# Mutating an antibody Fv against an HxlR-family regulator

The target is an HxlR-family transcriptional regulator from Chitinophaga.

Target sequence: MYQKKIPEVLDCGIAVAVKVIGGKWKAWIIDCIRRGVARPSAIHREMEVVNPRIINLHLKELEEMGIVYKEIFAEVPARVEYRLTTVGRSLLPVINVLEQWGNENKEYVNGHHAEYILGNN

Starting Fv, numbered sequentially along each chain: VH: EVQLVESGGGLVQPGRSLRLSCTASGFDFSDYTMSWVRQAPGKGLEWVAEITTKADGLHTEYAESVKGRFTISRDDSKSIVYLQMNSLRTEDTALYYCTRESSVYIESVGITTLAMDVWGKGTTVTVSS VL: DIQMTQSPSSVSASVGDRVTITCRASQSINRFLNWYQQKPGKAPKLLIYAASYLQSGVPSRFSGSGSGTDFTLTISSLQPEDFASYFCQQDAEFPLTFGGGTKVEME

Folding the sequences together gives this model.
Amino acid sequence: MYQKKIPEVLDCGIAVAVKVIGGKWKAWIIDCIRRGVARPSAIHREMEVVNPRIINLHLKELEEMGIVYKEIFAEVPARVEYRLTTVGRSLLPVINVLEQWGNENKEYVNGHHAEYILGNN
Amino acid sequence: EVQLVESGGGLVQPGRSLRLSCTASGFDFSDYTMSWVRQAPGKGLEWVAEITTKADGLHTEYAESVKGRFTISRDDSKSIVYLQMNSLRTEDTALYYCTRESSVYIESVGITTLAMDVWGKGTTVTVSS
Amino acid sequence: DIQMTQSPSSVSASVGDRVTITCRASQSINRFLNWYQQKPGKAPKLLIYAASYLQSGVPSRFSGSGSGTDFTLTISSLQPEDFASYFCQQDAEFPLTFGGGTKVEME
């Protein structure tokens, strides 16, 4: 009997949210899927500045966390499209709030980061 | 100093097994995808296998020529990546390199990509009768 | 699988020469191509990533260009330490694949 995956226990709601949408790409991938950009190749084109292997790895992570699932269409060749789960769709208001805050504060945050980089040189 | 040191190579008969080890030092091993690349005598480079970080799910990928016979694994507590090679064939004869794959962010253009930025010296596997 | 076709397979050149090596992918790989240098008896060393960006410590006489399917590595003025084999590698999709290599040798 296999039971060896030691689950990461995430007791803090913020820690859970950060695991799901943290990093540079997961929120962008979720936004693509929401907008109907659901085929891996279409996601790669939307995010063409990111190596597609990185995007595919994050898609696997989102699937493993129950945020997205694959829908496989019996065609030749088979067509794969990603969909949001019910839990995945419930993240959309959270992503919207994060985007709004980011847009409102990006000049301030980017200005302070640039100051630290220059001042440390 | 960032370093990868391979071991476990040798001379074996076809059908036998070997396990290669690669010991990493000088960097946080648990943050990096690790790979094996081989080079047959007088030939070019062939990617063999990779394993992602624990944070990324320990996903593995294999070249078709070794799929089902080779298994890549890692032990982050020892900073070692392994290649278990079963059912060895003469065409598996090569120098086996351990590599570290880094994610590289290019700020000026916003590009994120991957590269094998650290290589070991390799360990030789010879499969012959 | 994405096949990487590298040419020439070898080139004889003198110190100071401009050397150009080409690499062609069987399908578009955007800019996700790396170049490696391998000196005899040594492990490969990363020179260029994302088609055109120099790894830290690589001399500026090395440059890379291209996107899509056609890529070029150029050594603007060959130095004695540049006699080596050079390999392109796509990292856009599995399996990762290398070109056949180009040996740059002293004339």

All structures and outcomes here are computed predictions, and none comes from an experiment.

## The heavy CDR3 beside target residues 49 to 54

The first step, heavy L114Y, replaces a leucine that rests against target N51, R53 and I54. It is predicted to impair binding severely. No reliable complex emerges, perhaps because the site has no room for an aromatic ring. The starting design remains the parent, meaning the best design so far, on which each step is made.

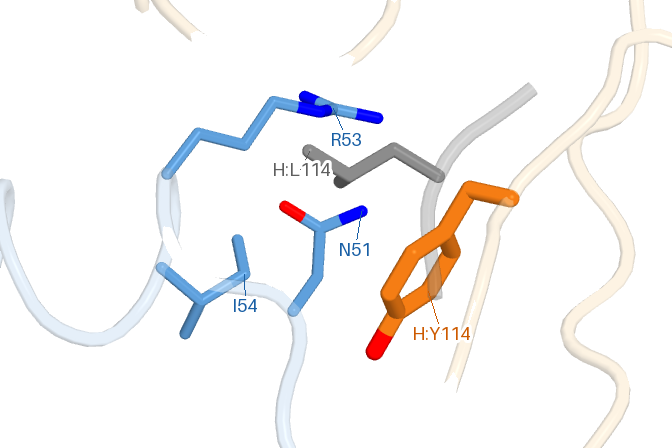
Heavy L114Y beside target N51, R53 and I54, with the old side chain gray, the new one orange and target residues blue. In every panel, a dashed line is a polar contact in that particular model; the text goes by what most predictions agree on, which may be fewer bonds.

Heavy I111V trims a residue that only grazes target V49. Predicted binding is essentially unchanged. The valine packs against V49, but to no evident benefit, so the parent keeps isoleucine.

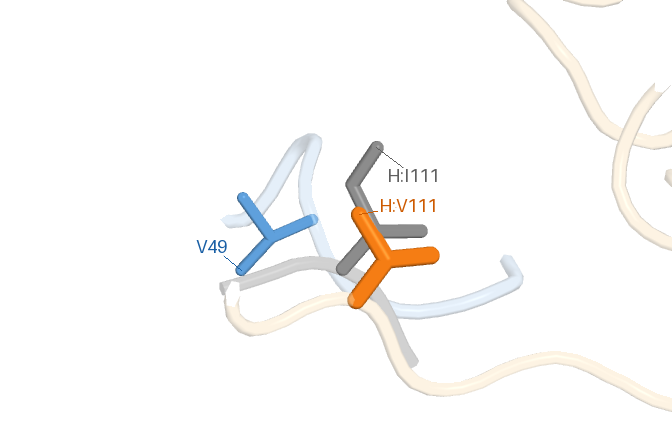
Heavy I111V next to target V49.

## The light CDR1 and CDR3

Light N30R/E93D alters an asparagine that hydrogen-bonds to the backbone of target E48 and a glutamate at the fringe of target R53. The pair is predicted to impair binding greatly and is set aside. The variant cannot be placed with confidence. Losing the asparagine's hydrogen bond may matter, but either mutation could be responsible.

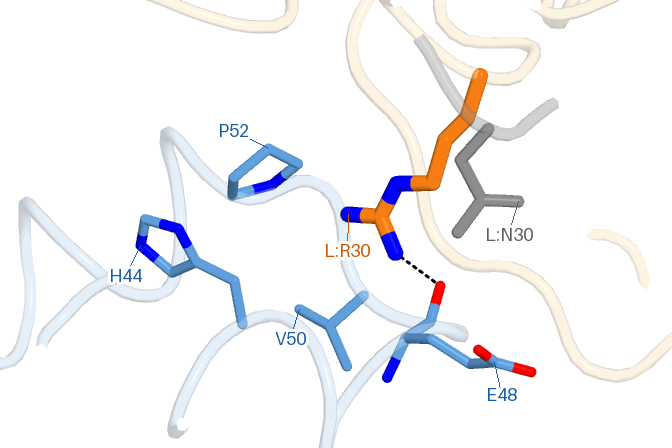
Light N30R with target H44, E48, V50 and P52.

Light F32Y adds a hydroxyl to a ring lying across target V50, N51 and P52. Binding is expected to stay about level, and the parent is retained. The Fv shifts, leaving the tyrosine on P52 alone. Heavy D56 and H59 gain hydrogen bonds to target W25 and E61 but lose packing on target L57 and K60, so gains and losses may cancel.

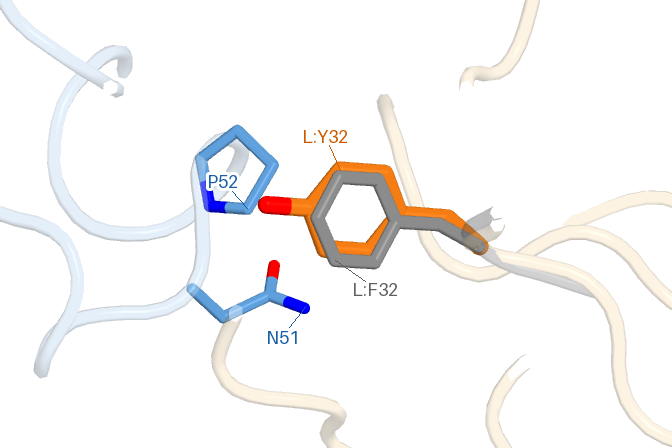
Light F32Y near target N51 and P52, with the old binder superposed on the new pose.

In light E93D/L96F, the glutamate at the edge of target R53 changes along with a leucine packed against that arginine. This step is predicted to impair binding sharply, and it yields no dependable structure. Phenylalanine might crowd R53, although E93D, common to both failed pairs, cannot be cleared.

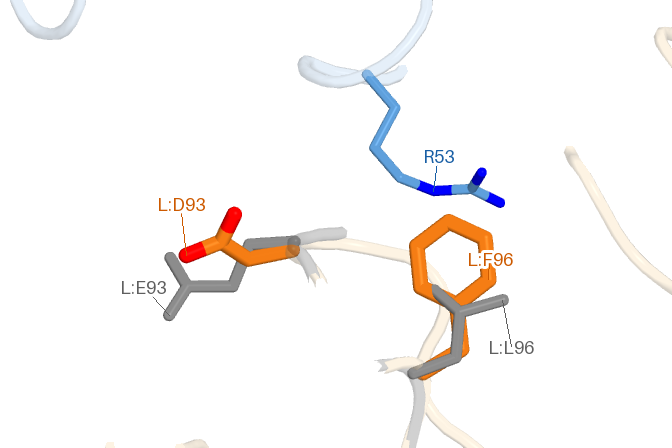
Light E93D/L96F around target R53, overlaid on the parent's pose.

## Both CDR3 loops around target N51 and R53

Light D91H changes a residue whose backbone hydrogen-bonds to target N51 and R53, and whose side chain also bonds to N51. The mutation is predicted to impair binding. Histidine keeps the bonds to N51 but loses the backbone bond to R53, which suggests that a larger side chain displaces the loop.

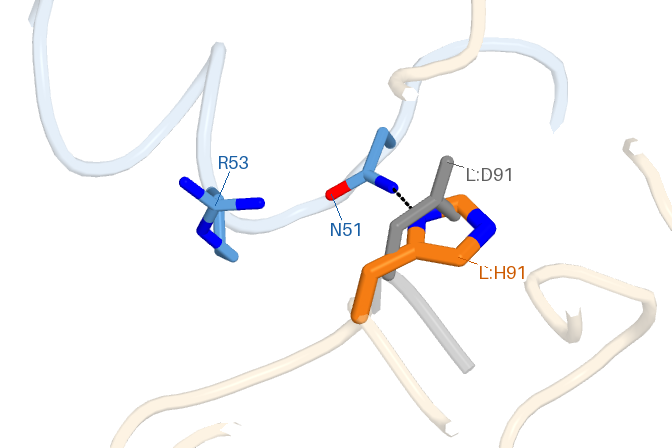
Light D91H with target N51 and R53.

Heavy T113I/light A92V enlarges two residues with only glancing contacts, the threonine with target N51 and I54, the alanine with target N51, P52 and R53. Together they are predicted to impair binding badly. Without a trustworthy complex the cause is unclear, but a light contact need not mean spare room.

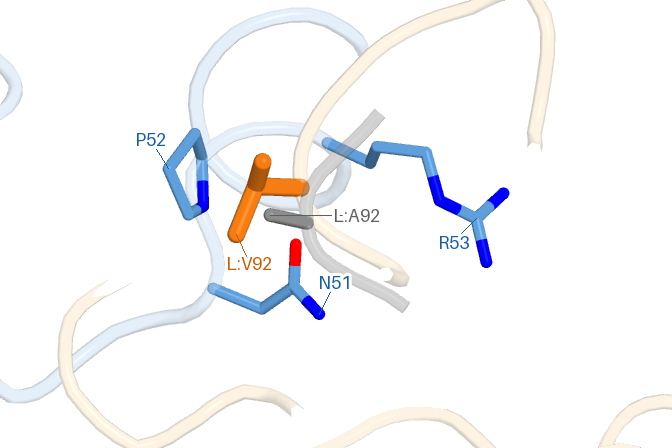
Light A92V beside target N51, P52 and R53.

Light A92G/L96K removes that alanine's methyl group and puts lysine in place of the leucine against target R53. A large impairment of binding is predicted, with no convincing bound arrangement. Lysine could repel the arginine and glycine could loosen the loop, but their effects cannot be separated.

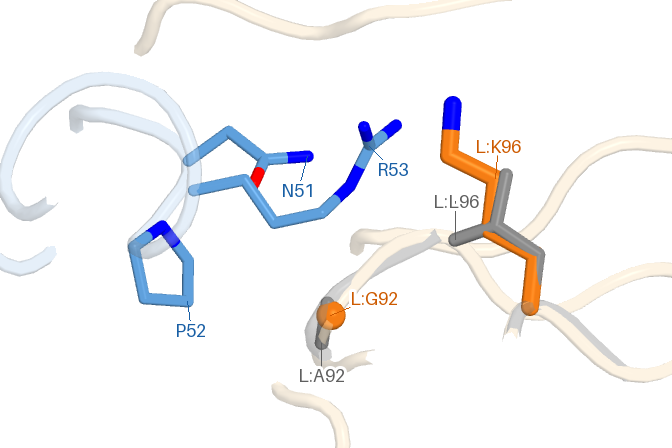
Light A92G/L96K near target N51, P52 and R53, overlaid on the parent's pose.

Heavy A55T/light A92Y replaces two alanines, the heavy one brushing target E61 and the light one skirting target N51, P52 and R53. The combination is predicted to impair binding. The threonine stays peripheral, the tyrosine meets P52, and light D91 gains a salt bridge to R53. However, heavy T112 loses its packing against target W25, which may outweigh those additions.

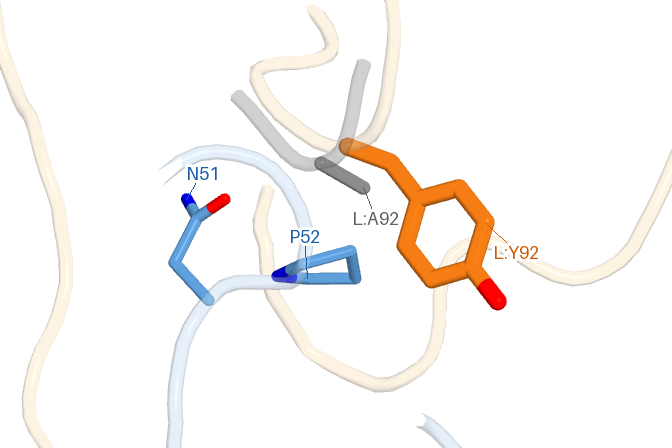
Light A92Y with target N51 and P52.

Heavy L114V shortens the leucine that lies against target N51, R53 and I54. It is predicted to impair binding strongly, and the complex becomes uncertain. With both a larger and a smaller replacement faring poorly, this site probably depends on leucine's particular reach and shape.

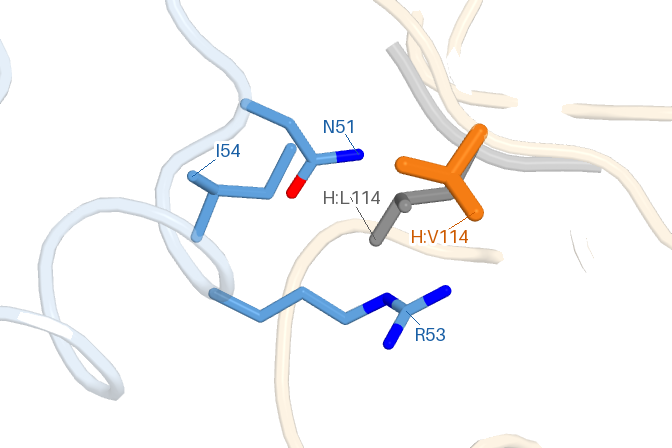
Heavy L114V among target N51, R53 and I54.

Light D91H/A92L changes both the aspartate bonded to target N51 and R53 and the adjacent alanine that grazes them and P52. The step is predicted to impair binding severely, and no clear pose results. Since D91H alone does less harm, the leucine appears to add to the damage, possibly through crowding. The parent is still the starting design.

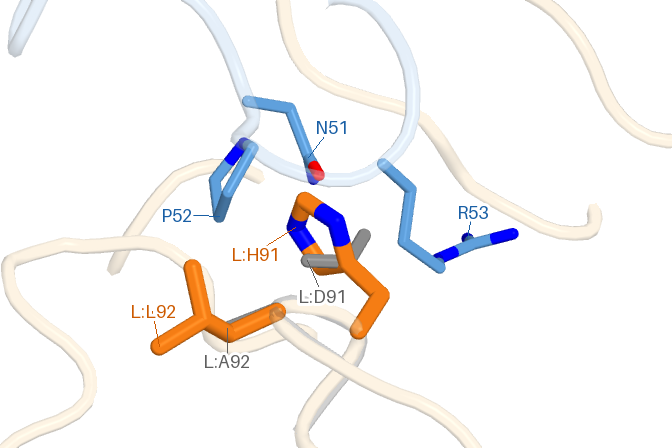
Light D91H/A92L by target N51, P52 and R53, overlaid on the parent's pose.

## The heavy CDR3 near target W25 and I54

Heavy T112D replaces a threonine that leans on target W25 and makes backbone-to-backbone hydrogen bonds with target V49 and N51. It is predicted to improve binding, and this variant becomes the parent. Aspartate preserves those contacts while adding a salt bridge to target K24, a hydrogen bond to W25 and packing against target I54. Heavy Y105 also settles onto K24 and W25, though heavy L114 slips off N51. Pairing a carboxylate with the previously unengaged lysine is a likely source of the gain.

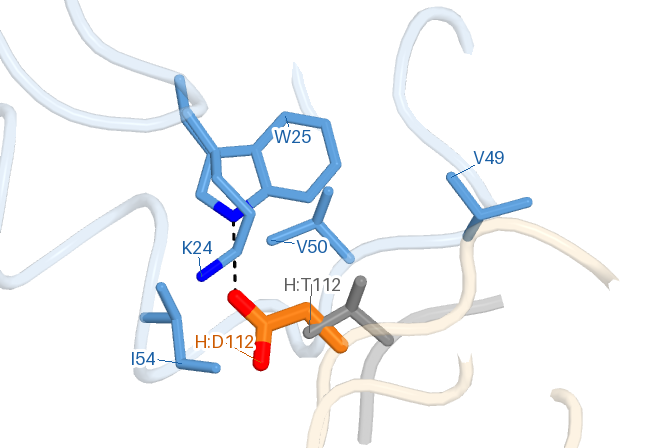
Heavy T112D with target K24, W25, V49, V50 and I54.

Heavy S103E lengthens a residue that scarcely reaches target I54. This too is predicted to improve binding, and it is carried forward with T112D. The glutamate lies against I54 and forms its own salt bridge to target K24, while heavy D112 gains contact with target V50. Glutamate seems suited to both tasks, offering methylene groups to the isoleucine and a charged tip to the lysine.

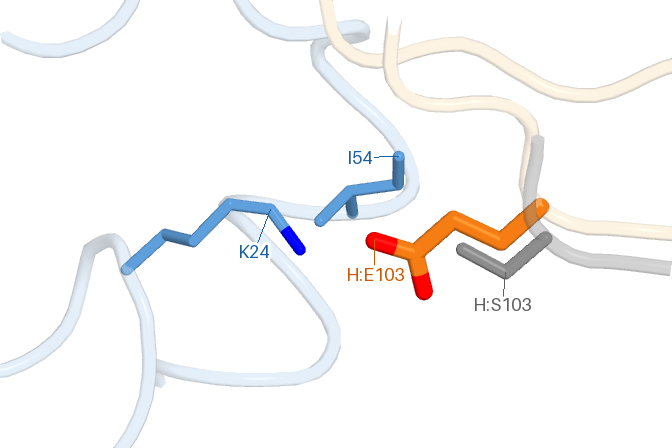
Heavy S103E with target K24 and I54.

## Light position 91 and the heavy CDR2

Light D91Y puts a large aromatic residue at the position that hydrogen-bonds to target N51 and R53. Compared with the new parent, it is predicted to impair binding greatly and is dropped. Its contacts cannot be modelled reliably, but the trend from histidine to tyrosine suggests a growing penalty for bulk.

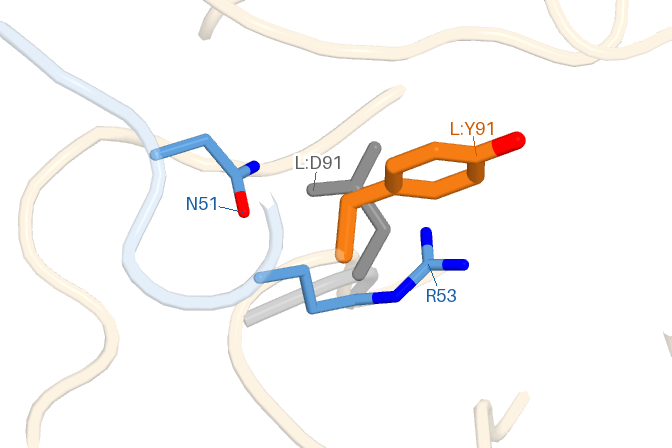
Light D91Y beside target N51 and R53.

Heavy D56S/light D91S turns two aspartates into serines. The heavy one touches target L57 and sits near the like charge of target E61, while the light one bonds to target N51 and R53. The pair is predicted to improve binding, and both mutations are kept. Heavy S56 stays against L57 and now hydrogen-bonds to target E61, heavy T52 joins it on L57, and light S91 retains the bonds to N51 and R53. Trading repulsion for a hydrogen bond is a plausible explanation, though neither mutation is tested alone.

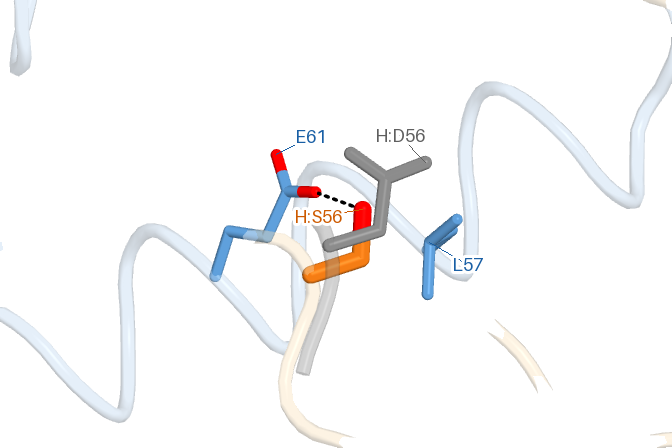
Heavy D56S with target L57 and E61.

## The whole interface

The best design carries heavy D56S/S103E/T112D and light D91S, which together are predicted to improve binding greatly over the start.

Its sequence: VH: EVQLVESGGGLVQPGRSLRLSCTASGFDFSDYTMSWVRQAPGKGLEWVAEITTKASGLHTEYAESVKGRFTISRDDSKSIVYLQMNSLRTEDTALYYCTRESEVYIESVGIDTLAMDVWGKGTTVTVSS VL: DIQMTQSPSSVSASVGDRVTITCRASQSINRFLNWYQQKPGKAPKLLIYAASYLQSGVPSRFSGSGSGTDFTLTISSLQPEDFASYFCQQSAEFPLTFGGGTKVEME

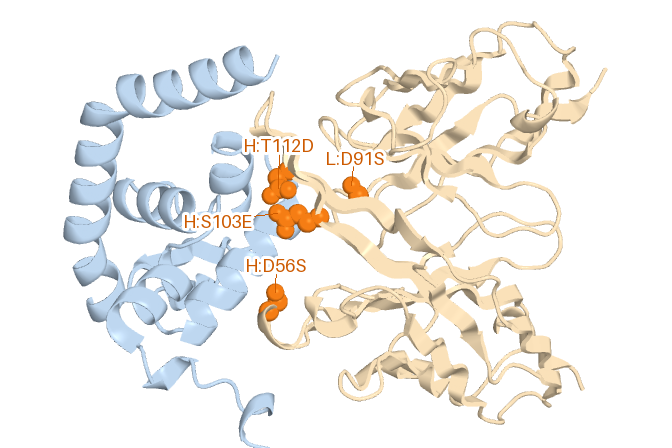
The final complex, with the target pale blue, the Fv pale orange and side chains that differ from the start as orange spheres.

The predictions favor a binder that surrounds target R53, with acidic heavy E50 and E101 pairing with its charge and hydrophobic heavy L114, light F94 and light L96 packed against it. The neighboring target stretch from E48 to P52 is held by hydrogen bonds from light N30, light S91, heavy T113 and the backbone of heavy D112, along with an aromatic ring at light 32.

Around target K24, W25 and I54, they favor acidic side chains at heavy 103 and 112, supported by the ring of heavy Y105. Near target L57 and E61, a small, neutral hydrogen-bonding residue appears to suit heavy 56, while heavy H59 bonds to target E64 and heavy E61 pairs with target K60.

The predictions disfavor tyrosine or valine at heavy 114 and bulky rings at light 91. Light 92, 93 and 96 also call for caution, since every variant altering them is predicted to impair binding, although each carries two mutations.